A nanobody against a bacterial DUF971 protein, mutation by mutation

The target was a DUF971 domain-containing protein from an Acidobacteriota bacterium, and the sequence used may be a single domain of it. DUF stands for "domain of unknown function".

Target sequence: MTESYDRQAPETLALTGDNHVLQINWDDAHVSRHRLDALRAECPCAHCQGHSPEQSLNLTPAQFAGIQLTDMAVVGRYAYNLVFSDGHNTGIYTLKILYELPNSA

The site on this protein was built largely from strands, with one stretch running from E11 to L15 and another from D71 to V75, joined by Y80, N81 and I92. Loop residues A9, P10, N19, L69, G76 and R77 completed it. Much of the surface was therefore nonpolar side chains and exposed strand backbone, with a few charged groups: acidic E11 and D71, and basic R77.

The binder was a nanobody, a single antibody domain that reaches its target mainly through three loops, CDR1, CDR2 and CDR3. Here the framework took part too, with the binder's E44 forming a salt bridge with the target's R77. Residues are numbered sequentially along each chain, not by an antibody scheme.

Starting nanobody: QVQLQESGGGLVQAGGSLRLSCAASGRTFSISSMGWFRQAPGKEREFVAAIGSRGGYTNYADSVKGRFTISRDNAKNTVYLQMNSLKPEDTAVYYCAALARDYDGTYKHYWGQGTQVTVSS

Computed backbone of the complex, before any changes:
Amino acid sequence: MTESYDRQAPETLALTGDNHVLQINWDDAHVSRHRLDALRAECPCAHCQGHSPEQSLNLTPAQFAGIQLTDMAVVGRYAYNLVFSDGHNTGIYTLKILYELPNSA
Amino acid sequence: QVQLQESGGGLVQAGGSLRLSCAASGRTFSISSMGWFRQAPGKEREFVAAIGSRGGYTNYADSVKGRFTISRDNAKNTVYLQMNSLKPEDTAVYYCAALARDYDGTYKHYWGQGTQVTVSS
């Protein structure tokens, strides 16, 4: 695959692991398993990634223990907005990010 | 399964307004996201707008921000797209889309048949 935006939406997404894990079944039989605390710590939004290398937030999954996914909305052909129980709703997780991120569960 | 029915498309002059509606029906646990995509002839389908299940989480393509407003009536499982200040480049087939959760906790994507919007100069 040569382009990140050519990936189709996943076949299914589900909350597993007692609603602590987002499981994604992709069209190529790949399976992603992402703990919600890890996803929250990896949030790609500008705020969570810091405004500069010297202002990094250094977020870790431990800071988000027990976090829940309260909503999920489609953004573009290639992303989801994940809404977390701490009210954080600014992260746009592309299909590329979700596919390439190493499993955490 | 979920079926999506669009309505409200048509011909309108540039600068005008149009309101699209899309009703979801069928058996599902919940509908978490609804939205609109569009496709002009010879172009790829592009995102227009989406709204989450609570109605407060909205996302818009840059090309429509300030002109289009998405809203949702959860009692009717219906999403609306209010399109103001229409331009000829808004001409496209508009598709309703939904992300719905089944009773086993699985989310799936659904698409409508599309409705034509034509903006004349």
């Amino acid at each position: 695959m040569t382009e990140s935006y050519d990936r189709q939406a996943p076949e299914t997404l589900a909350l597993t692991g007692d609603n602590h894990v987002l499981q994604i079944n992709w069209d190529d039989a790949h399976v992603s398993r992402h703990r919600l605390d890890a996803l929250r710590a990896e949030c790609p939004c500008a705020h969570c990634q810091g405004h500069s290398p010297e202002q990094s937030l250094n977020l870790t999954p431990a800071q988000f223990a027990g976090i829940q996914l309260t909503d999920m909305a489609v953004v573009g052909r290639y992303a989801y907005n994940l809404v977390f129980s701490d009210g954080h709703n600014t992260g746009i997780y592309t299909l590329k990010i979700l596919y390439e991120l190493p499993n955490s569960a | 399964q979920v079926q999506l029915q669009e309505s409200g498309g048509g011909l309108v002059q540039a600068g005008g307004s149009l309101r699209l509606s899309c009703a979801a029906s069928g058996r599902t646990f919940s509908i978490s996201s609804m939205g609109w995509f569009r496709q002009a002839p010879g172009k790829e389908r592009e995102f227009v707008a989406a709204i989450g299940s609570r109605g407060g989480y909205t996302n818009y393509a840059d090309s429509v921000k300030g002109r289009f407003t998405i809203s949702r009536d959860n009692a009717k499982n219906t999403v609306y797209l209010q399109m103001n200040s229409l331009k000829p480049e808004d001409t496209a087939v508009y598709y309703c889309a939904a992300l719905a959760r089944d009773y086993d906790g699985t989310y799936k994507h659904y698409w409508g048949q599309g409705t034509q919007v034509t903006v004349s100069s």

Nobody measured binding here; every structure and every effect described below was computed by a structure prediction model. Each candidate carried one mutation and was compared with the incumbent, the best design up to that point.

The first candidate carried Y57K, in CDR2. In the starting design, Y57 packed against the target's V83 and N89. The mutation was predicted to leave binding about unchanged, so the incumbent stayed. K57 gave up the tyrosine's packing, but its side chain hydrogen-bonded to the backbone of N89. One kind of contact may simply have paid for the other.

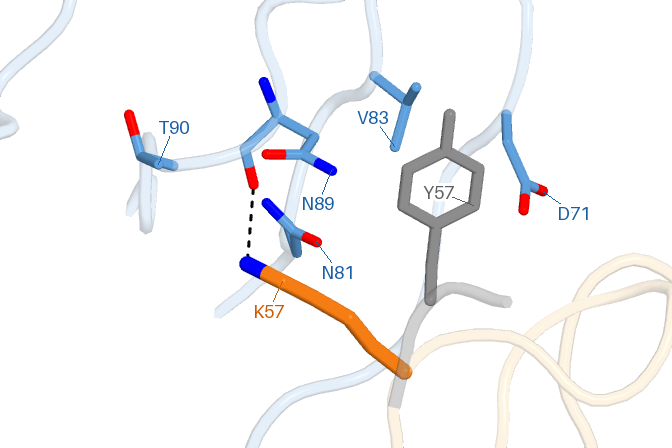
Close-up of Y57K, with the old side chain in gray, the new one in orange and target residues D71, N81, V83, N89 and T90 in blue. Dashes in these pictures mark polar contacts in a single prediction; a bond that most other predictions lack is treated as absent in the text.

Next came K108P, near the end of CDR3. K108 sat at the edge of the interface, making only light contact with the target's E11 and T12. The candidate was a poorer predicted binder, and the incumbent was kept. The model could not place P108 reliably, so no new contacts can be described. Proline lacks lysine's long, positively charged side chain, which may have suited a spot close to acidic E11.

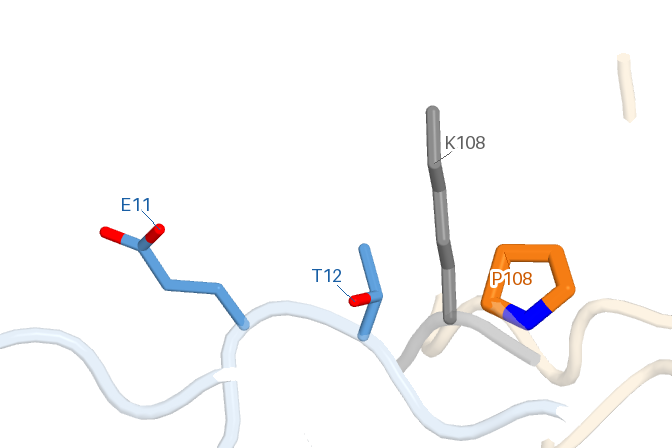
Close-up of K108P, with target residues E11 and T12 drawn.

L99I changed another CDR3 position. L99 packed on the target's M72 and Y80, a nonpolar contact in the middle of the site. The mutation was predicted to weaken binding, and it was not carried forward. The interface could not be modelled with confidence. Leucine and isoleucine are equally greasy and equal in size, so the difference in branching is the likeliest culprit, though the contacts do not prove it.

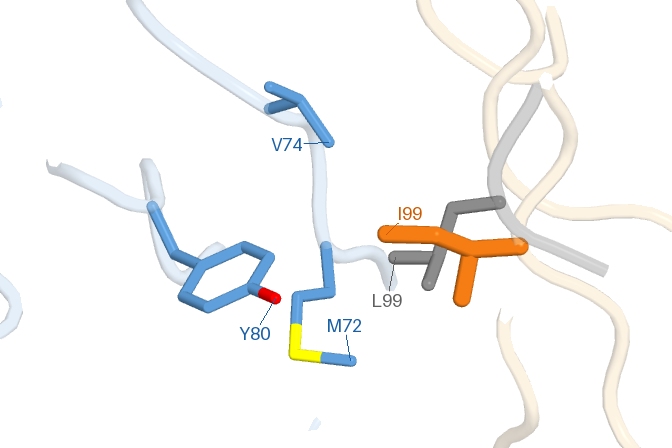
Close-up of L99I, with target residues M72, V74 and Y80 drawn.

The fourth candidate, Y107E, also altered CDR3. Y107 paired backbone to backbone with the target's L13, while its ring packed on L13 and M72. The candidate underperformed in silico, leaving the incumbent in place. No trustworthy arrangement emerged for E107. A charged side chain with no ring is a poor match for nonpolar neighbors such as leucine and methionine, which probably explains the drop.

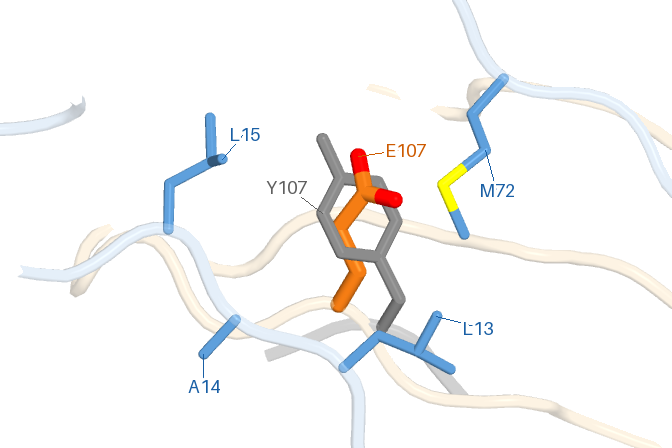
Close-up of Y107E, with target residues L13, A14, L15 and M72 drawn.

G105N put a side chain where CDR3 had none. G105 had brushed lightly against the target's L13, A14 and L15. This candidate came out ahead in the prediction and became the new incumbent. N105 formed a backbone-to-backbone hydrogen bond with L15 and a further hydrogen bond with N19. A polar side chain probably suited this place better than none at all.

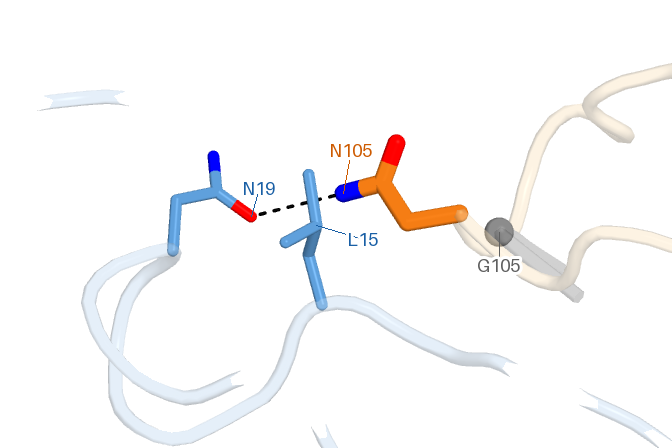
Close-up of G105N, with target residues L15 and N19 drawn.

With N105 in place, S32N was tried in CDR1. S32 made only slight contact with the target's D71 and M72. The mutation was predicted to strengthen binding, so N32 joined the incumbent. N32 hydrogen-bonded to D71, where serine had not. Nearby, the binder's S53 lost its own backbone hydrogen bond to D71, while the side chain of N59 gained one to the backbone of G76. Asparagine's longer polar side chain plausibly let it reach the acidic D71.

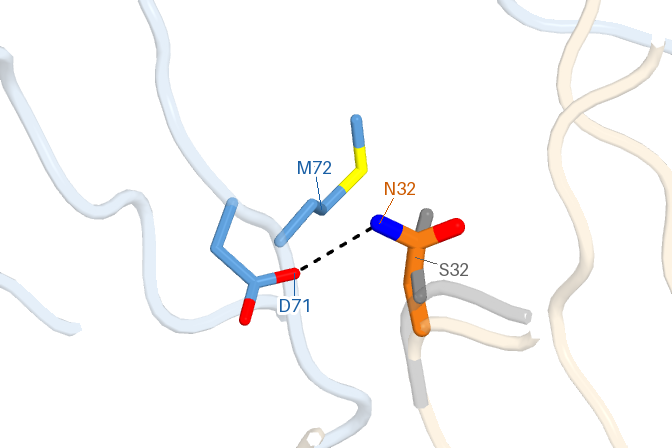
Close-up of S32N, with target residues D71 and M72 drawn.

Y107V returned to the CDR3 tyrosine, which by now packed on the target's L13, L15 and M72 and still paired with the backbone of L13. The candidate fell far behind in the prediction, and the incumbent was unchanged. V107 gave no pose that could be relied on. Valine is nonpolar, as this patch would seem to want, but it is much smaller than tyrosine and has no ring. Greasiness alone was apparently not enough.

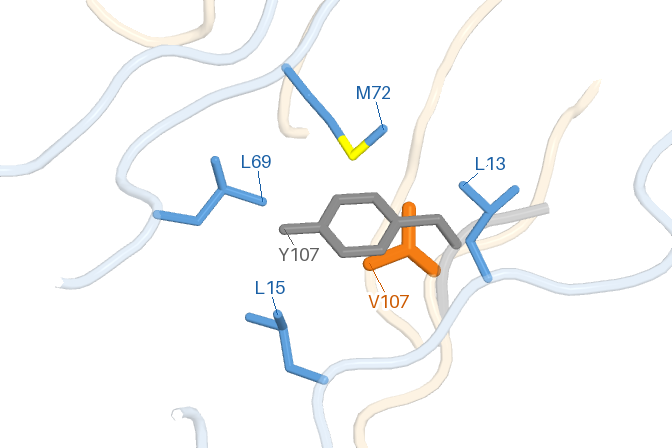
Close-up of Y107V, with target residues L13, L15, L69 and M72 drawn.

K108L was a second mutation at position 108, where the lysine now packed on the target's T12. It was predicted to diminish binding severely, and K108 stayed. The model found no dependable placement for the variant. Leucine offers bulk without charge, so the result is consistent with a positive charge being useful here.

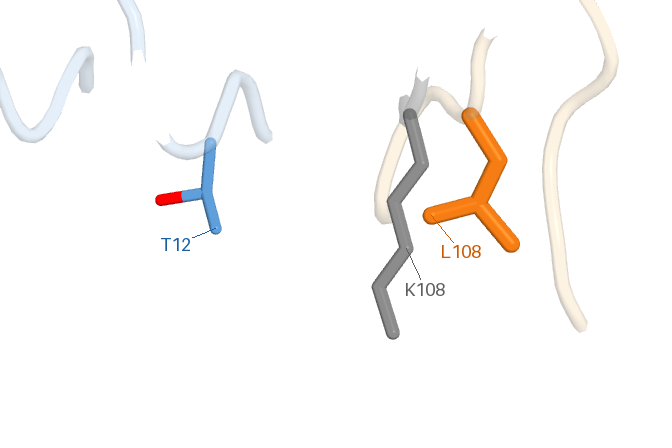
Close-up of K108L, with target residue T12 drawn.

T106D changed the neighboring CDR3 threonine, which also packed on T12. This was a far poorer predicted binder, and the mutation was dropped. D106 shifted to faint contact with the target's L13 and A14, and contacts faded elsewhere too, including that of the binder's H109 with A9. A negative charge probably sat badly beside these uncharged residues, with acidic E11 not far along the strand.

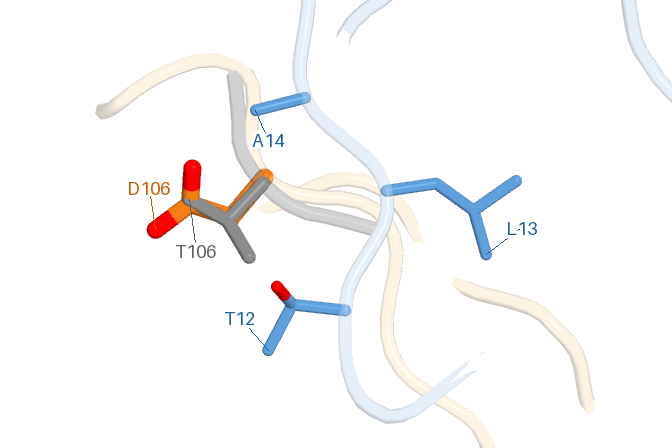
Close-up of T106D, with target residues T12, L13 and A14 drawn.

N105I tested the recently introduced asparagine, which held the backbone of the target's L15 and hydrogen-bonded to N19. In silico the candidate underperformed by a wide margin, so N105 remained. I105 could not be positioned with any certainty. Isoleucine cannot hydrogen-bond through its side chain, which suggests that a greasy group was unwelcome at this spot.

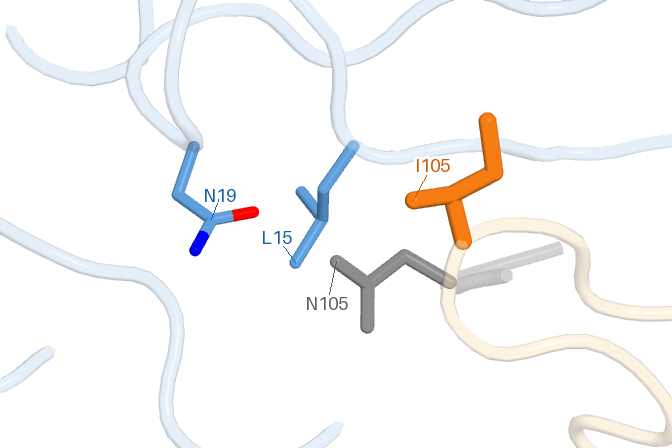
Close-up of N105I, with target residues L15 and N19 drawn.

N105D followed at the same position, starting from the same contacts with L15 and N19. Predicted binding was essentially level, and the incumbent was retained. D105 kept the backbone pairing with L15 but not the hydrogen bond to N19. That bond was therefore probably not decisive; a small polar side chain may have been what counted.

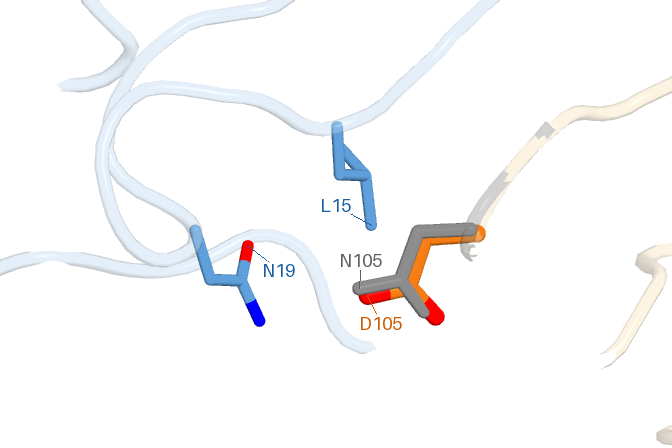
Close-up of N105D, with target residues L15 and N19 drawn.

S53K, in CDR2, replaced a serine that hydrogen-bonded to the target's D71. The candidate came out far behind in the prediction, and S53 was kept. K53 did contact D71, packing on it and hydrogen-bonding through its own backbone. Meanwhile, S33 no longer packed on V74, and N59 lost its hydrogen bond to the backbone of V74. Opposite charges should attract, yet that did not rescue this mutation; the much larger side chain may have disturbed its surroundings.

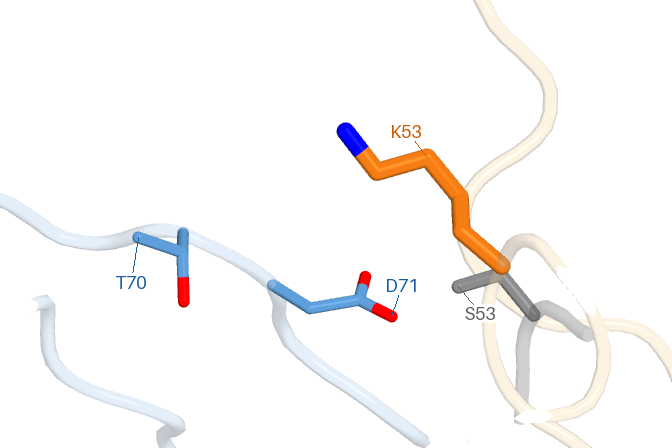
Close-up of S53K, with target residues T70 and D71 drawn.

N59Q lengthened another CDR2 side chain. N59 hydrogen-bonded to the backbone of the target's V74 and G76 and packed on V75. The mutation was predicted to weaken binding, so asparagine stayed. Q59 still packed on V75 but made neither hydrogen bond. Glutamine carries the same amide group on a longer chain, and the extra length probably spoiled the fit.

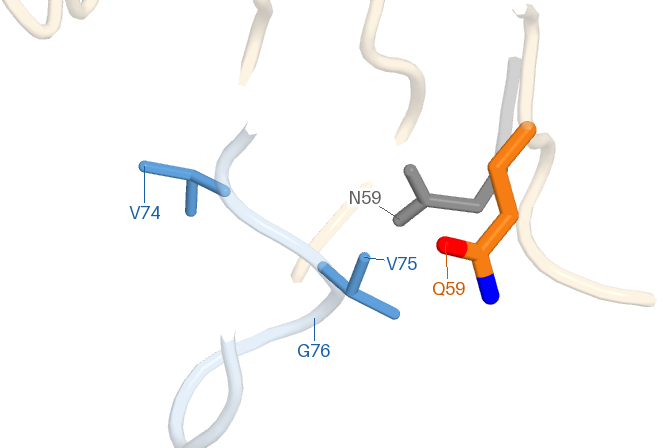
Close-up of N59Q, with target residues V74, V75 and G76 drawn.

S33V, in CDR1, altered a serine that packed on the target's A73 and V74 and hydrogen-bonded to the backbone of V74. It was predicted to cost a great deal of binding, and the incumbent stood. The model offered no firm position for V33. Valine has no hydroxyl, so it could not replace the serine's hydrogen bond, and that is a likely reason for the loss.

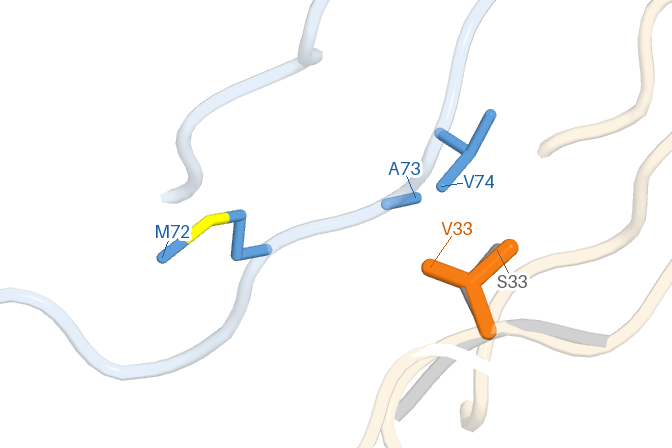
Close-up of S33V, with the variant laid onto the earlier design's pose and target residues M72, A73 and V74 drawn.

K108R exchanged one positively charged side chain for another, at the lysine packing on T12. The candidate outperformed the incumbent in silico and replaced it. R108 still packed on T12, and its neighbor T106 now touched A14 as well. The charge was preserved, but these contacts do not really explain why arginine was favored over lysine.

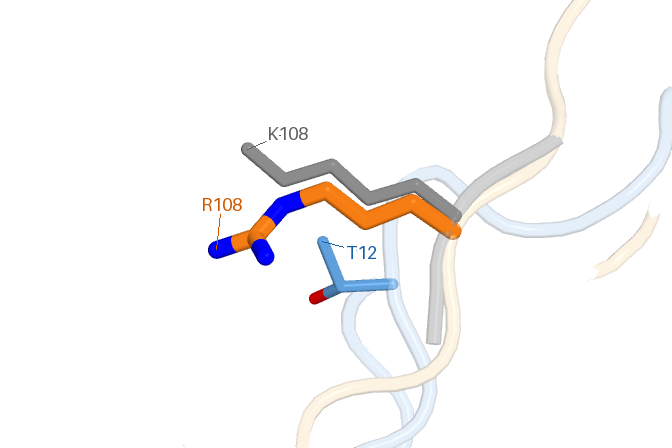
Close-up of K108R, with target residue T12 drawn.

R108Q then took the charge away while keeping a fairly long polar side chain. R108 had packed on T12. This was a poorer predicted binder, and R108 was retained. Q108 settled into no lasting contact with the target, and T106 lost its packing on T12 and A14. Polarity without charge seemed insufficient here.

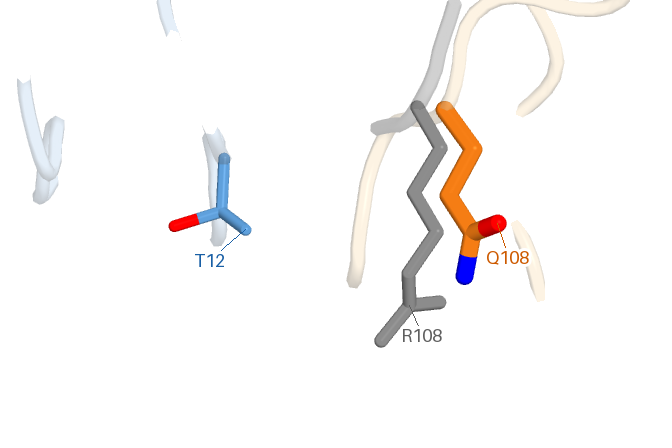
Close-up of R108Q, with target residue T12 drawn.

S33F revisited the CDR1 serine, with its packing on A73 and V74 and its hydrogen bond to the V74 backbone. The mutation was predicted to weaken binding drastically, and S33 remained. No convincing pose was obtained for F33. Like valine, phenylalanine lacks the hydroxyl, and it is far bulkier as well.

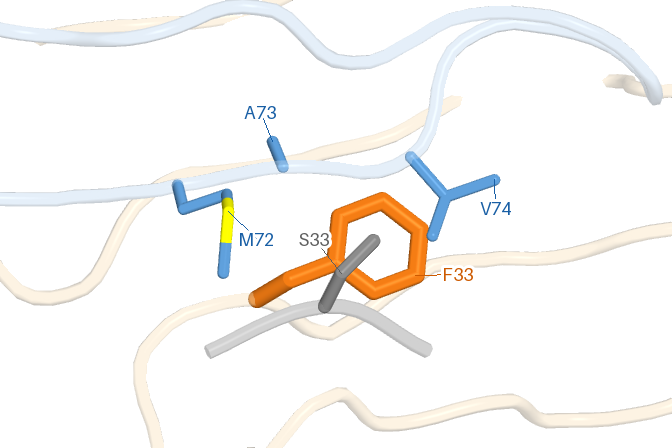
Close-up of S33F, with target residues M72, A73 and V74 drawn.

Y107W exchanged one aromatic side chain for a larger one. Y107 paired with the backbone of L13 and packed on L13, L15 and M72. The candidate was a better predicted binder and became the incumbent. W107 kept all of those contacts and added packing on the target's L69, while the binder's Y57 also came to pack on A73. The larger aromatic surface probably covered more of this nonpolar patch.

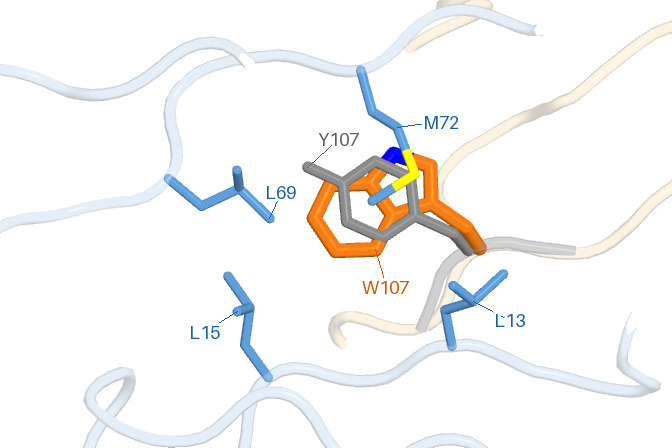
Close-up of Y107W, with target residues L13, L15, L69 and M72 drawn.

That candidate was the best design overall, carrying S32N, G105N, K108R and Y107W together. It was predicted to bind far better than the starting nanobody, with a confidently modelled interface.

Final nanobody: QVQLQESGGGLVQAGGSLRLSCAASGRTFSINSMGWFRQAPGKEREFVAAIGSRGGYTNYADSVKGRFTISRDNAKNTVYLQMNSLKPEDTAVYYCAALARDYDNTWRHYWGQGTQVTVSS

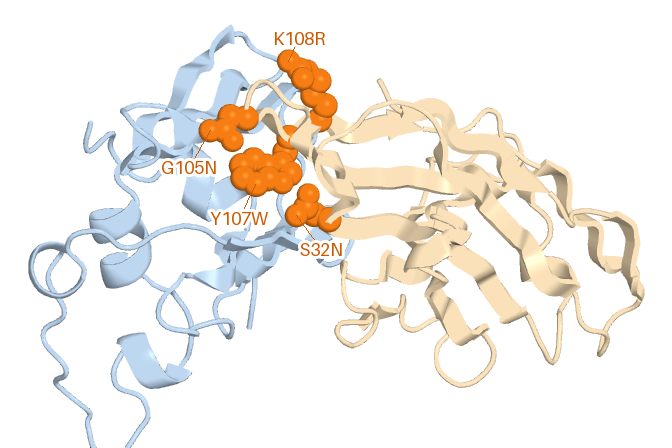
The whole final complex, with the target in pale blue, the binder in pale orange and the side chains that differ from the start shown as orange spheres.

What, then, did the predictions favor in a binder for this target? At the center of CDR3, they favored a large aromatic side chain at position 107, lying over L13, L15, L69 and M72. Tryptophan was preferred to tyrosine, while small valine and charged glutamate both lost out. Close by, leucine at 99 was favored over isoleucine for packing near M72 and Y80, so shape seemed to matter as well as greasiness.

Around that core, the predictions favored modest polar groups. Position 105 did best with asparagine or aspartate, beside the backbone of L15; glycine was weaker and isoleucine much worse. The hydrogen bond to N19 looked optional. Position 106 favored threonine over aspartate near T12 and A14. Position 108 favored a positive charge, arginine ahead of lysine, with proline, leucine and glutamine all behind; nearby E11 may be the reason, but no salt bridge was seen.

In the other two loops, hydrogen bonds to the strand around D71 to G76 stood out. Position 33 favored serine, which reached the V74 backbone, over valine or phenylalanine. Position 59 favored asparagine over the longer glutamine. Position 32 favored asparagine over serine for reaching D71, whereas position 53 favored small serine over lysine, despite the acid opposite. Position 57 was forgiving, with tyrosine and lysine about equal. The salt bridge between the binder's E44 and the target's R77 persisted into the final design, but no mutation tested it, so its importance remains open.

The predictions thus advise covering the nonpolar patch with a broad ring, meeting the strand backbone with short polar side chains, and keeping a positive charge at the CDR3 edge. They warn against greasy replacements where a polar group is already hydrogen-bonded, and against assuming that an opposite charge will help wherever it can reach.